Student: The target is a DUF924 domain-containing protein from Pseudomonadota.

Target sequence: MIDHPLVENILTFWFTSPTSKTYGKRQPMWFNSTPKIDQEIKLRYEKILEEAKKGSFENLQETPEGILALILLFDQFPRNMFRDSDKAYQTDDKARNLAQKAIDLRFDQKLPIFMRPFIYLPFEHSENLKDQEKSVALFETLGDEQSFSYATLHQDVIKRFGRFPFRNKSLHRVSTEAEIAFMKEPRMF

Starting minibinder: FYKELKELLKYLKENADKFTKEELAEIFYEEIFAHGPPNPDPGTKLGKFLYKQATEFEELLDKKQ

Predicted structure:
């Protein structure tokens, strides 16, 4: 199944080992992080991410497990390693392209359902409205009301502003008055 | 959710000796799993809140025993 050490390393880190009692269950770091978790991700994957940005490891996209590992590397891990920096978002396009490839090849269907959200998240993270429509449709197929609701909240922000105002500081973008007001609203999001 | 999670963490800090590390983690994350969406964007109000609460919880576990 897993035929590359890097793929095995990433997937056992994020999902735990298939022999673990926590395999297939929700993991704390999926819901939040801490400085300790952020530092561990940085120690493990920062150099690997830099090599992948240059074109290394592209052959890993040839399997469902490998493409998922690359998506985590380009989408999820930079958000941990580069919190509050534009570097957190630099490889979102790469992750989204891999996500589209995974769907086109039906690789997501070959993975356990608890892994599939991480293939779909690059679309939820996109500031493009068509990608948001795709995200909402994909998350609806998972049967998890919480993640589906969260996907629709992301779509609503893009419908309203065309971008995520909470990223403006990190991306060095000037917020509009409407965006500033939005960021002050008392809400879960 | 915000208020409830803050109150839960305060309770766990004040009562840490009554629980094992495993029990503390189960109690804390059961609340997050039940009400929190996975992996909020770090720039959001929710993402920043959860990062702060989880950081304080991790510090609690590190001090225990």
């Amino acid at each position: 199944m897993i035929d590359h050490p890097l793929v095995e390393n990433i997937l056992t880190f994020w999902f735990t080992s298939p022999t673990s009692k926590t395999y297939g269950k929700r993991q704390p770091m999926w819901f939040n992080s801490t400085p300790k978790i952020d530092q561990e991700i940085k120690l493990r994957y920062e150099k690997i991410l830099e090599e992948a940005k240059k074109g290394s490891f592209e052959n890993l996209q040839e399997t469902p497990e490998g493409i998922l590992a690359l998506i985590l590397l380009f989408d999820q891990f930079p958000r941990n390693m580069f919190r509050d920096s534009d570097k957190a978002y630099q490889t979102d396009d790469k992750a989204r392209n891999l996500a589209q490839k995974a769907i086109d090849l039906r690789f997501d269907q070959k993975l356990p359902i608890f892994m599939r959200p991480f293939i779909y998240l690059p679309f939820e993270h996109s500031e493009n409205l068509k990608d948001q429509e795709k995200s909402v449709a994909l998350f609806e197929t998972l049967g998890d009301e919480q993640s589906f609701s969260y996907a629709t909240l992301h779509q609503d922000v893009i419908k309203r502003f065309g971008r995520f105002p909470f990223r403006n500081k990190s991306l060095h973008r000037v917020s509009t008055e409407a965006e500033i007001a939005f960021m002050k609203e008392p809400r879960m999001f | 959710f915000y208020k409830e999670l803050k109150e839960l963490l305060k309770y766990l800090k004040e009562n840490a000796d009554k629980f094992t590390k495993e029990e503390l983690a189960e109690i804390f994350y059961e609340e997050i799993f039940a009400h929190g969406p996975p992996n909020p964007d770090p720039g959001t109000k929710l993402g920043k809140f959860l990062y702060k609460q989880a950081t304080e919880f991790e510090e609690l576990l590190d001090k225990k025993q």

Tutor: All structures and outcomes here are predictions, with no experiment behind them.

Student: How would you characterise the impact of the binder substitution A34K on the bound state?

Tutor: It is predicted to be stabilised, and this design becomes the reference for the next comparison. At the end of binder helix 2, A34 only grazes target Q146, whereas K34 makes a backbone hydrogen bond to it. The benefit may therefore come from backbone positioning more than charge.

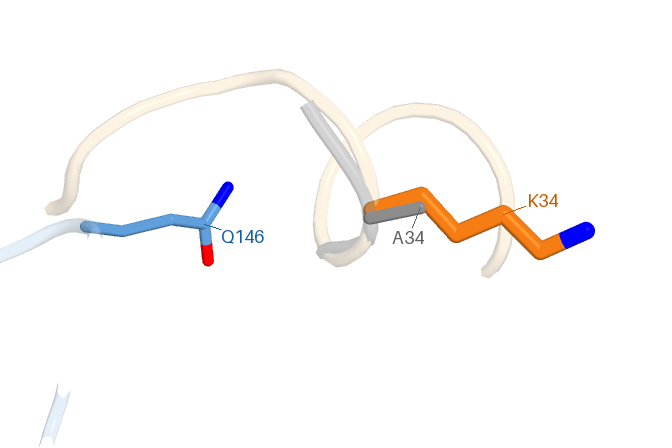
A34K beside target Q146, with the old side chain gray, the new one orange and target residues blue. Each close-up shows one of several predicted models, with close polar atoms joined by dashes; some don't hold up in repeat predictions, and the text doesn't count them.

Student: How is binding affected by Y51E+E58L?

Tutor: Very negatively, in the prediction. In the reference's helix 3, Y51 lies against target S33, T34, P35 and R83 and hydrogen-bonds to D38, while binder E58 meets target T34 and K36. The new design cannot be placed reliably, so its contacts are unknown.

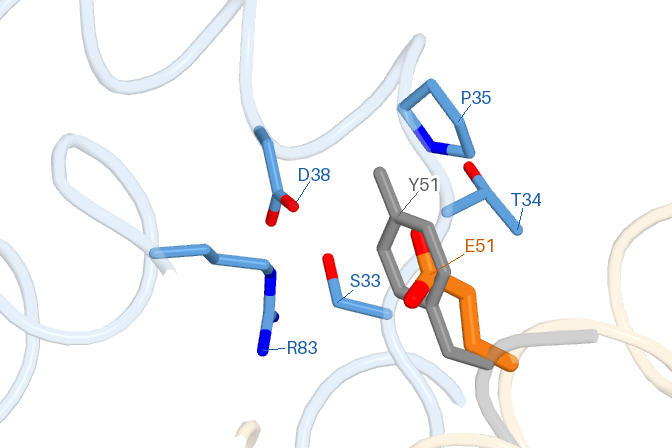
Y51E with target S33, T34, P35, D38 and R83.

Student: Does Y51K+A54L give the target a stronger partner than the reference?

Tutor: No, a far weaker one is predicted. The binder gives up the tyrosine ring and enlarges A54, which rests on target N32. Again the pose is too uncertain to interpret, and neither substitution can be blamed alone.

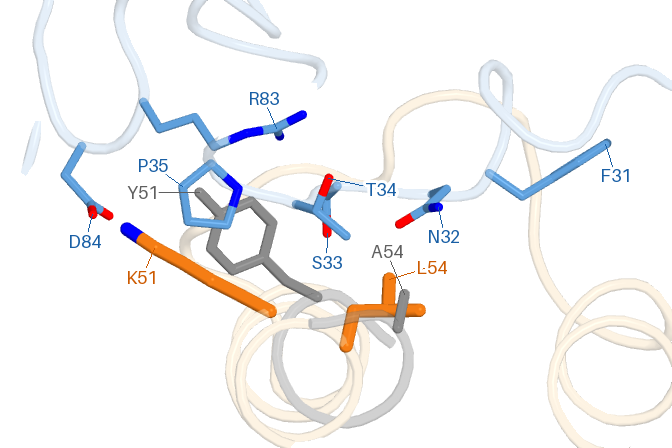
Y51K+A54L with target F31 to P35, R83 and D84.

Student: Does Y51R make the binder bind better?

Tutor: No, it is predicted to bind worse. Arginine keeps the tyrosine's packing partners, hydrogen-bonds to the backbone of target S33 and forms a salt bridge with target D38. However, it brings positive charge close to target R83, which may outweigh those gains.

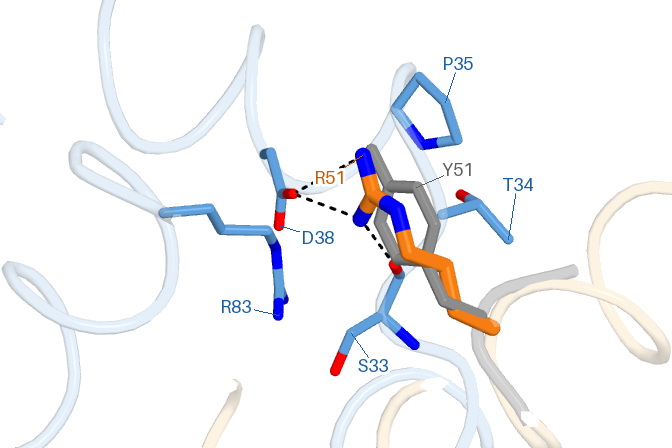
Y51R with target S33, T34, P35, D38 and R83.

Student: What does Y51Q do to the bound state?

Tutor: It is predicted to be greatly destabilised. Glutamine still hydrogen-bonds to target D38 and touches R83, but no longer covers target S33, T34 and P35. The hydrogen bond apparently cannot make up for losing the ring's broad surface.

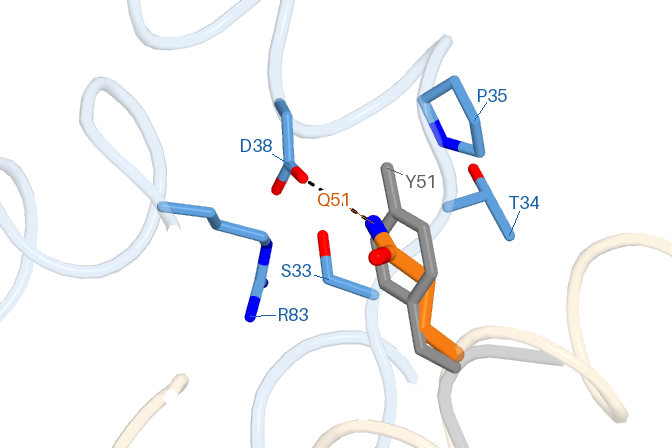
Y51Q with target S33, T34, P35, D38 and R83.

Student: How is binding affected by P40S+G43D+K45P+A54F?

Tutor: Positively, by prediction, and all four join A34K in the reference. In helix 3, F54 reaches target P28 and F31 as well as N32, giving nonpolar surface an aromatic partner, and binder P45 settles against target F166. In the binder's loop, D43 hydrogen-bonds to target Y89 and S170, despite the like charge of nearby D84. Binder S40 makes little contact. These gains come together, so no single substitution earns the credit.

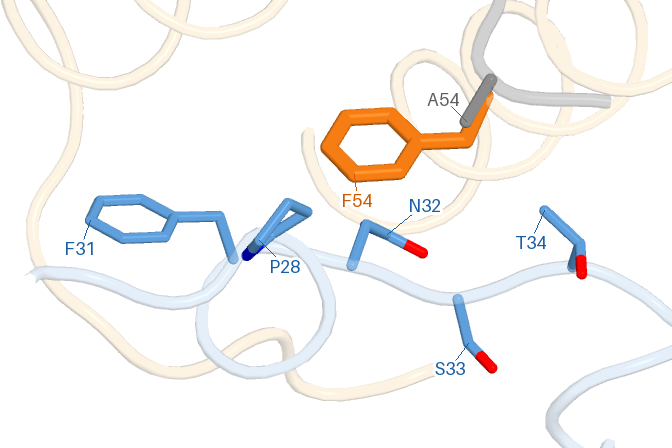
A54F with target P28, F31, N32, S33 and T34.

Student: Does F33Y+K34A+P37A+P45Y give the target a stronger partner?

Tutor: No, a roughly equivalent one is predicted, so the reference stays. In helix 2, Y33 keeps target R26, Q27 and F31 but loses P28. Binder A37 keeps target Y150 but loses S147, and binder Y45 trades target F166 for E185 and P186. Binder A34 retains the backbone bond to target Q146, so that bond does not require lysine.

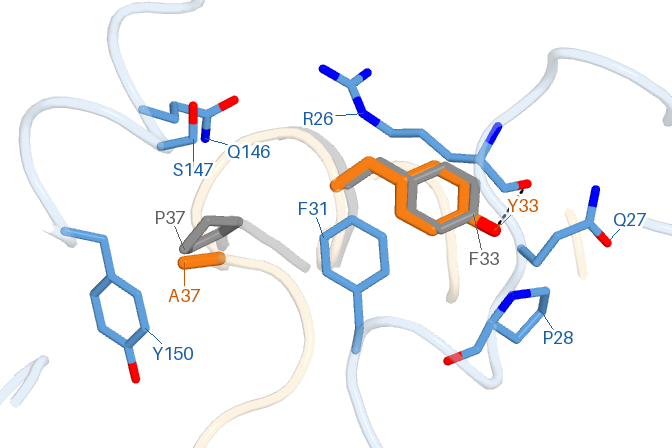
F33Y+P37A with target R26, Q27, P28, F31, Q146, S147 and Y150.

Student: Does Y29I+P42W improve binding?

Tutor: No, predicted binding is far worse. Binder I29 still touches target P28, and W42 in the loop adds target R83 to its contact with R79. But binder P38 leaves target F31, and binder N39 loses its backbone bond with target W30. Replacing a compact, rigid proline with tryptophan may distort the loop.

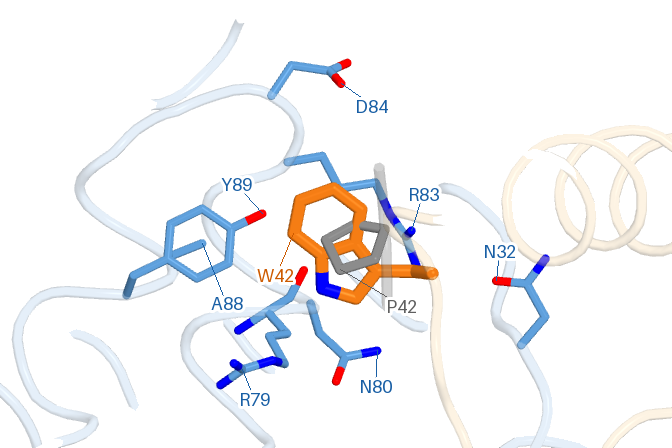
P42W with target residues including R79, R83, D84 and Y89.

Student: How would you characterise the impact of D43F+E58Y on the bound state?

Tutor: The modelled complex is greatly destabilised. Binder F43 touches target R83, D84, Y89 and S170, but cannot make aspartate's hydrogen bonds to the last two. Binder Y58 meets target T34 and I37, losing the hydrogen bond to T34 and the contact with K36. Aromatic bulk seems a poor exchange for these polar interactions.

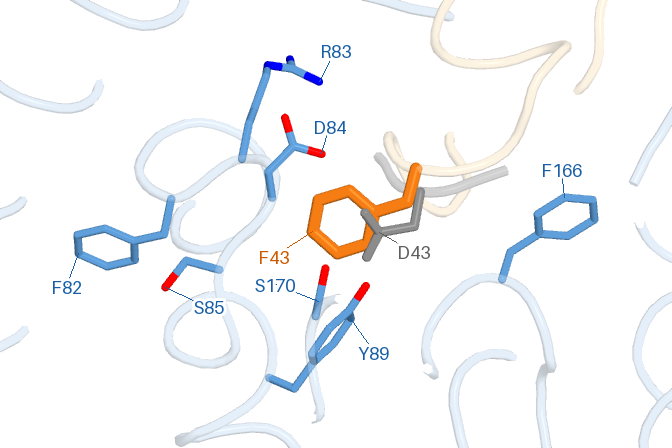
D43F with target residues including R83, D84, Y89, F166 and S170.

Student: How is binding affected by F33G+F54L?

Tutor: Very negatively, according to the prediction. Binder G33 keeps the backbone bond to target R26 but has no side chain to pack. Binder L54 touches target N32 and T34, leaving P28 and F31. That nonpolar patch thus loses two rings at once, and glycine may also loosen helix 2.

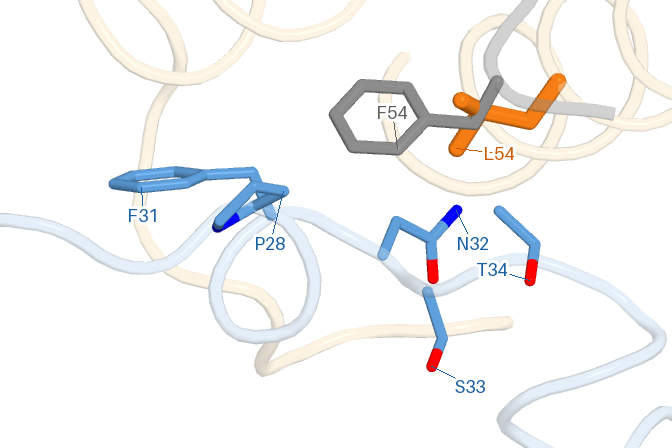
F54L with target P28, F31, N32, S33 and T34.

Student: Is F33I+P37S+P38M+F54M a stronger partner than the reference?

Tutor: No, it is expected to be weaker. Binder I33 still covers target R26, P28 and F31, and M38 in the loop extends to target P117 and F118. However, binder M54 leaves target P28 and F31, and binder S37 loses target S147. The added contacts apparently fall short of compensating.

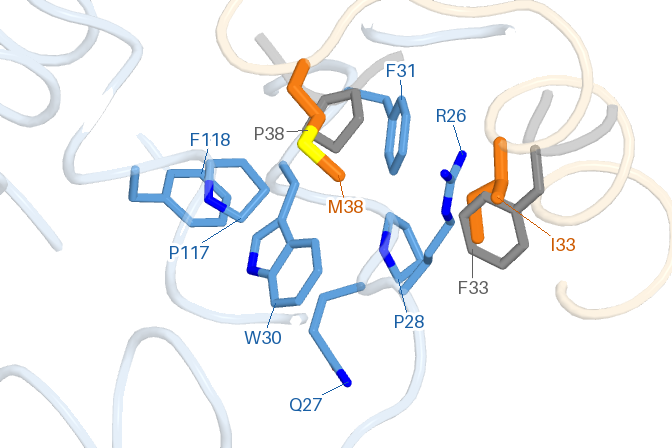
F33I+P38M with target R26, Q27, P28, W30, F31, P117 and F118.

Student: Does F33L+P37L+L46A+E58H make the binder bind better?

Tutor: No, it is predicted to bind far worse. Binder L33 loses target Q27 and P28, while binder H58 loses target K36 and the hydrogen bond to T34. Binder L37 and A46 still reach target Y150 and M188 respectively, but the unchanged F54 slips off target F31. Several losses probably add up.

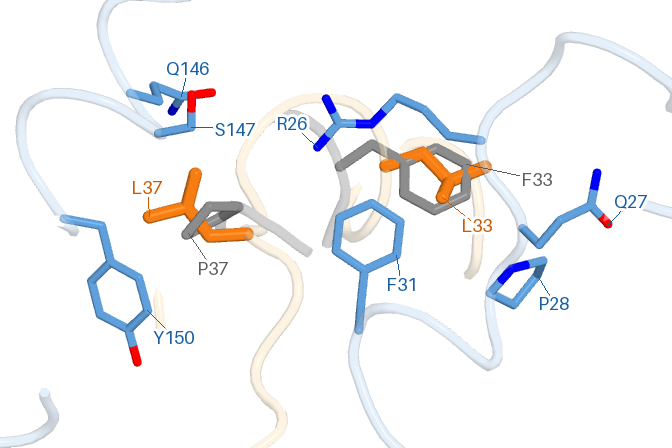
F33L+P37L with target R26, Q27, P28, F31, Q146, S147 and Y150.

Student: What is the impact of F33L+T44R on the bound state?

Tutor: It is predicted to be strongly destabilised. Binder L33 loses only target Q27, and R44 in the loop adds target H154. Elsewhere, binder I32 leaves target F31, binder Y2 loses its bond to target R187, and binder L46 shifts from target M188 to F189. These modest changes do not readily explain so large a drop.

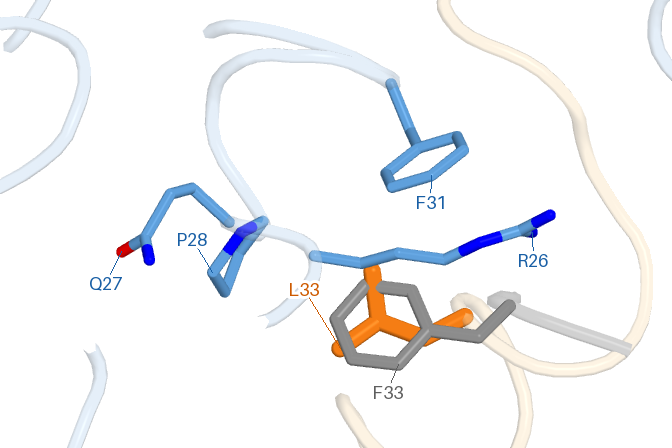
F33L with target R26, Q27, P28 and F31.

Student: How is binding affected by P37A+E58D?

Tutor: Positively, in the prediction, and this becomes the reference. Binder A37 fits against target Q146 as well as S147 and Y150. The shorter acid, D58, gives up target T34 but forms a salt bridge with K36. Binder S40 also gains a hydrogen bond to target Q76, and binder L46 reaches target Y150. Either the charge pairing or a resettled loop could be responsible.

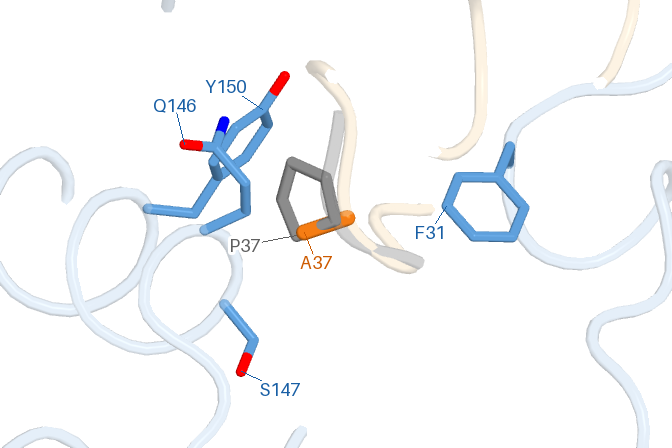
P37A with target F31, Q146, S147 and Y150.

Student: Does Y51N give the target a stronger partner?

Tutor: No, a far weaker one is predicted. Asparagine hydrogen-bonds to the backbone of target S33 but loses the tyrosine's packing and its bond to target D38. Binder D58 and D62 also lose their salt bridges with target K36, and binder F54 leaves target F31. This suggests that Y51 helps seat much of helix 3.

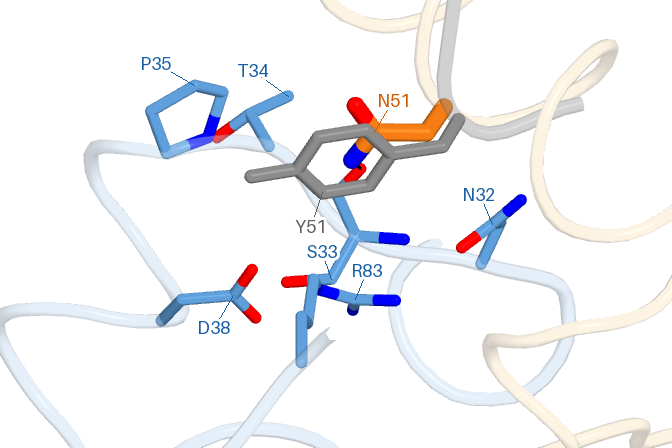
Y51N with target N32, S33, T34, P35, D38 and R83.

Student: Does Y2F+F33Y+D43G+D58E improve binding?

Tutor: No, predicted binding is worse. In helix 1, F2 lacks the hydroxyl for bonding to the backbone of target R187. Binder Y33 loses target Q27 and P28, and binder G43 forfeits the bonds to target Y89 and S170. Binder E58 regains target T34 but loses the salt bridge with K36. Any of these could contribute.

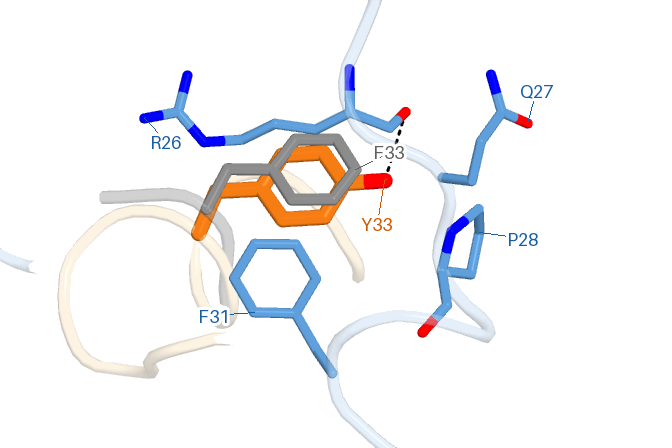
F33Y with target R26, Q27, P28 and F31.

Student: Which design is best overall?

Tutor: The one carrying A34K+P37A+P40S+G43D+K45P+A54F+E58D. It is predicted to bind far better than the start, with a confidently modelled interface.

Its sequence: FYKELKELLKYLKENADKFTKEELAEIFYEEIFKHGAPNSDPDTPLGKFLYKQFTEFDELLDKKQ

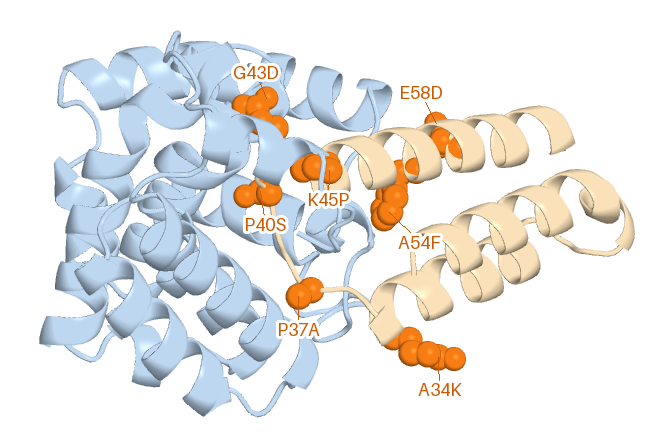
The final complex, with the target pale blue, the binder pale orange and side chains that differ from the start as orange spheres.

Student: What does this target want from a binder?

Tutor: The predictions most clearly favor tyrosine at binder position 51, covering target S33 to P35 and R83 while bonding to D38. Arginine, glutamine and asparagine each do worse there. They also favor aromatic rings at binder 33 and 54 around target P28 and F31, although that evidence comes from combined substitutions. The best design has phenylalanine at both, and tyrosine at 33 is tolerated in one combination.

Around those rings, the favored design uses short acids: binder D41 pairs with target R167, binder D43 bonds to target Y89 and S170, and binder D58 and D62 pair with target K36. Binder Y2 and L46 hold the target's tail, R187 to F189. Lysine at binder 34 helps on its own, though its bond to target Q146 does not persist.

The predictions favor keeping the binder's loop compact, with alanine or proline at 37 and proline at 42. Designs with bulky aromatics at 42, 43 or 58, or without the rings at 33, 51 or 54, are the ones to avoid, even when they add contacts elsewhere.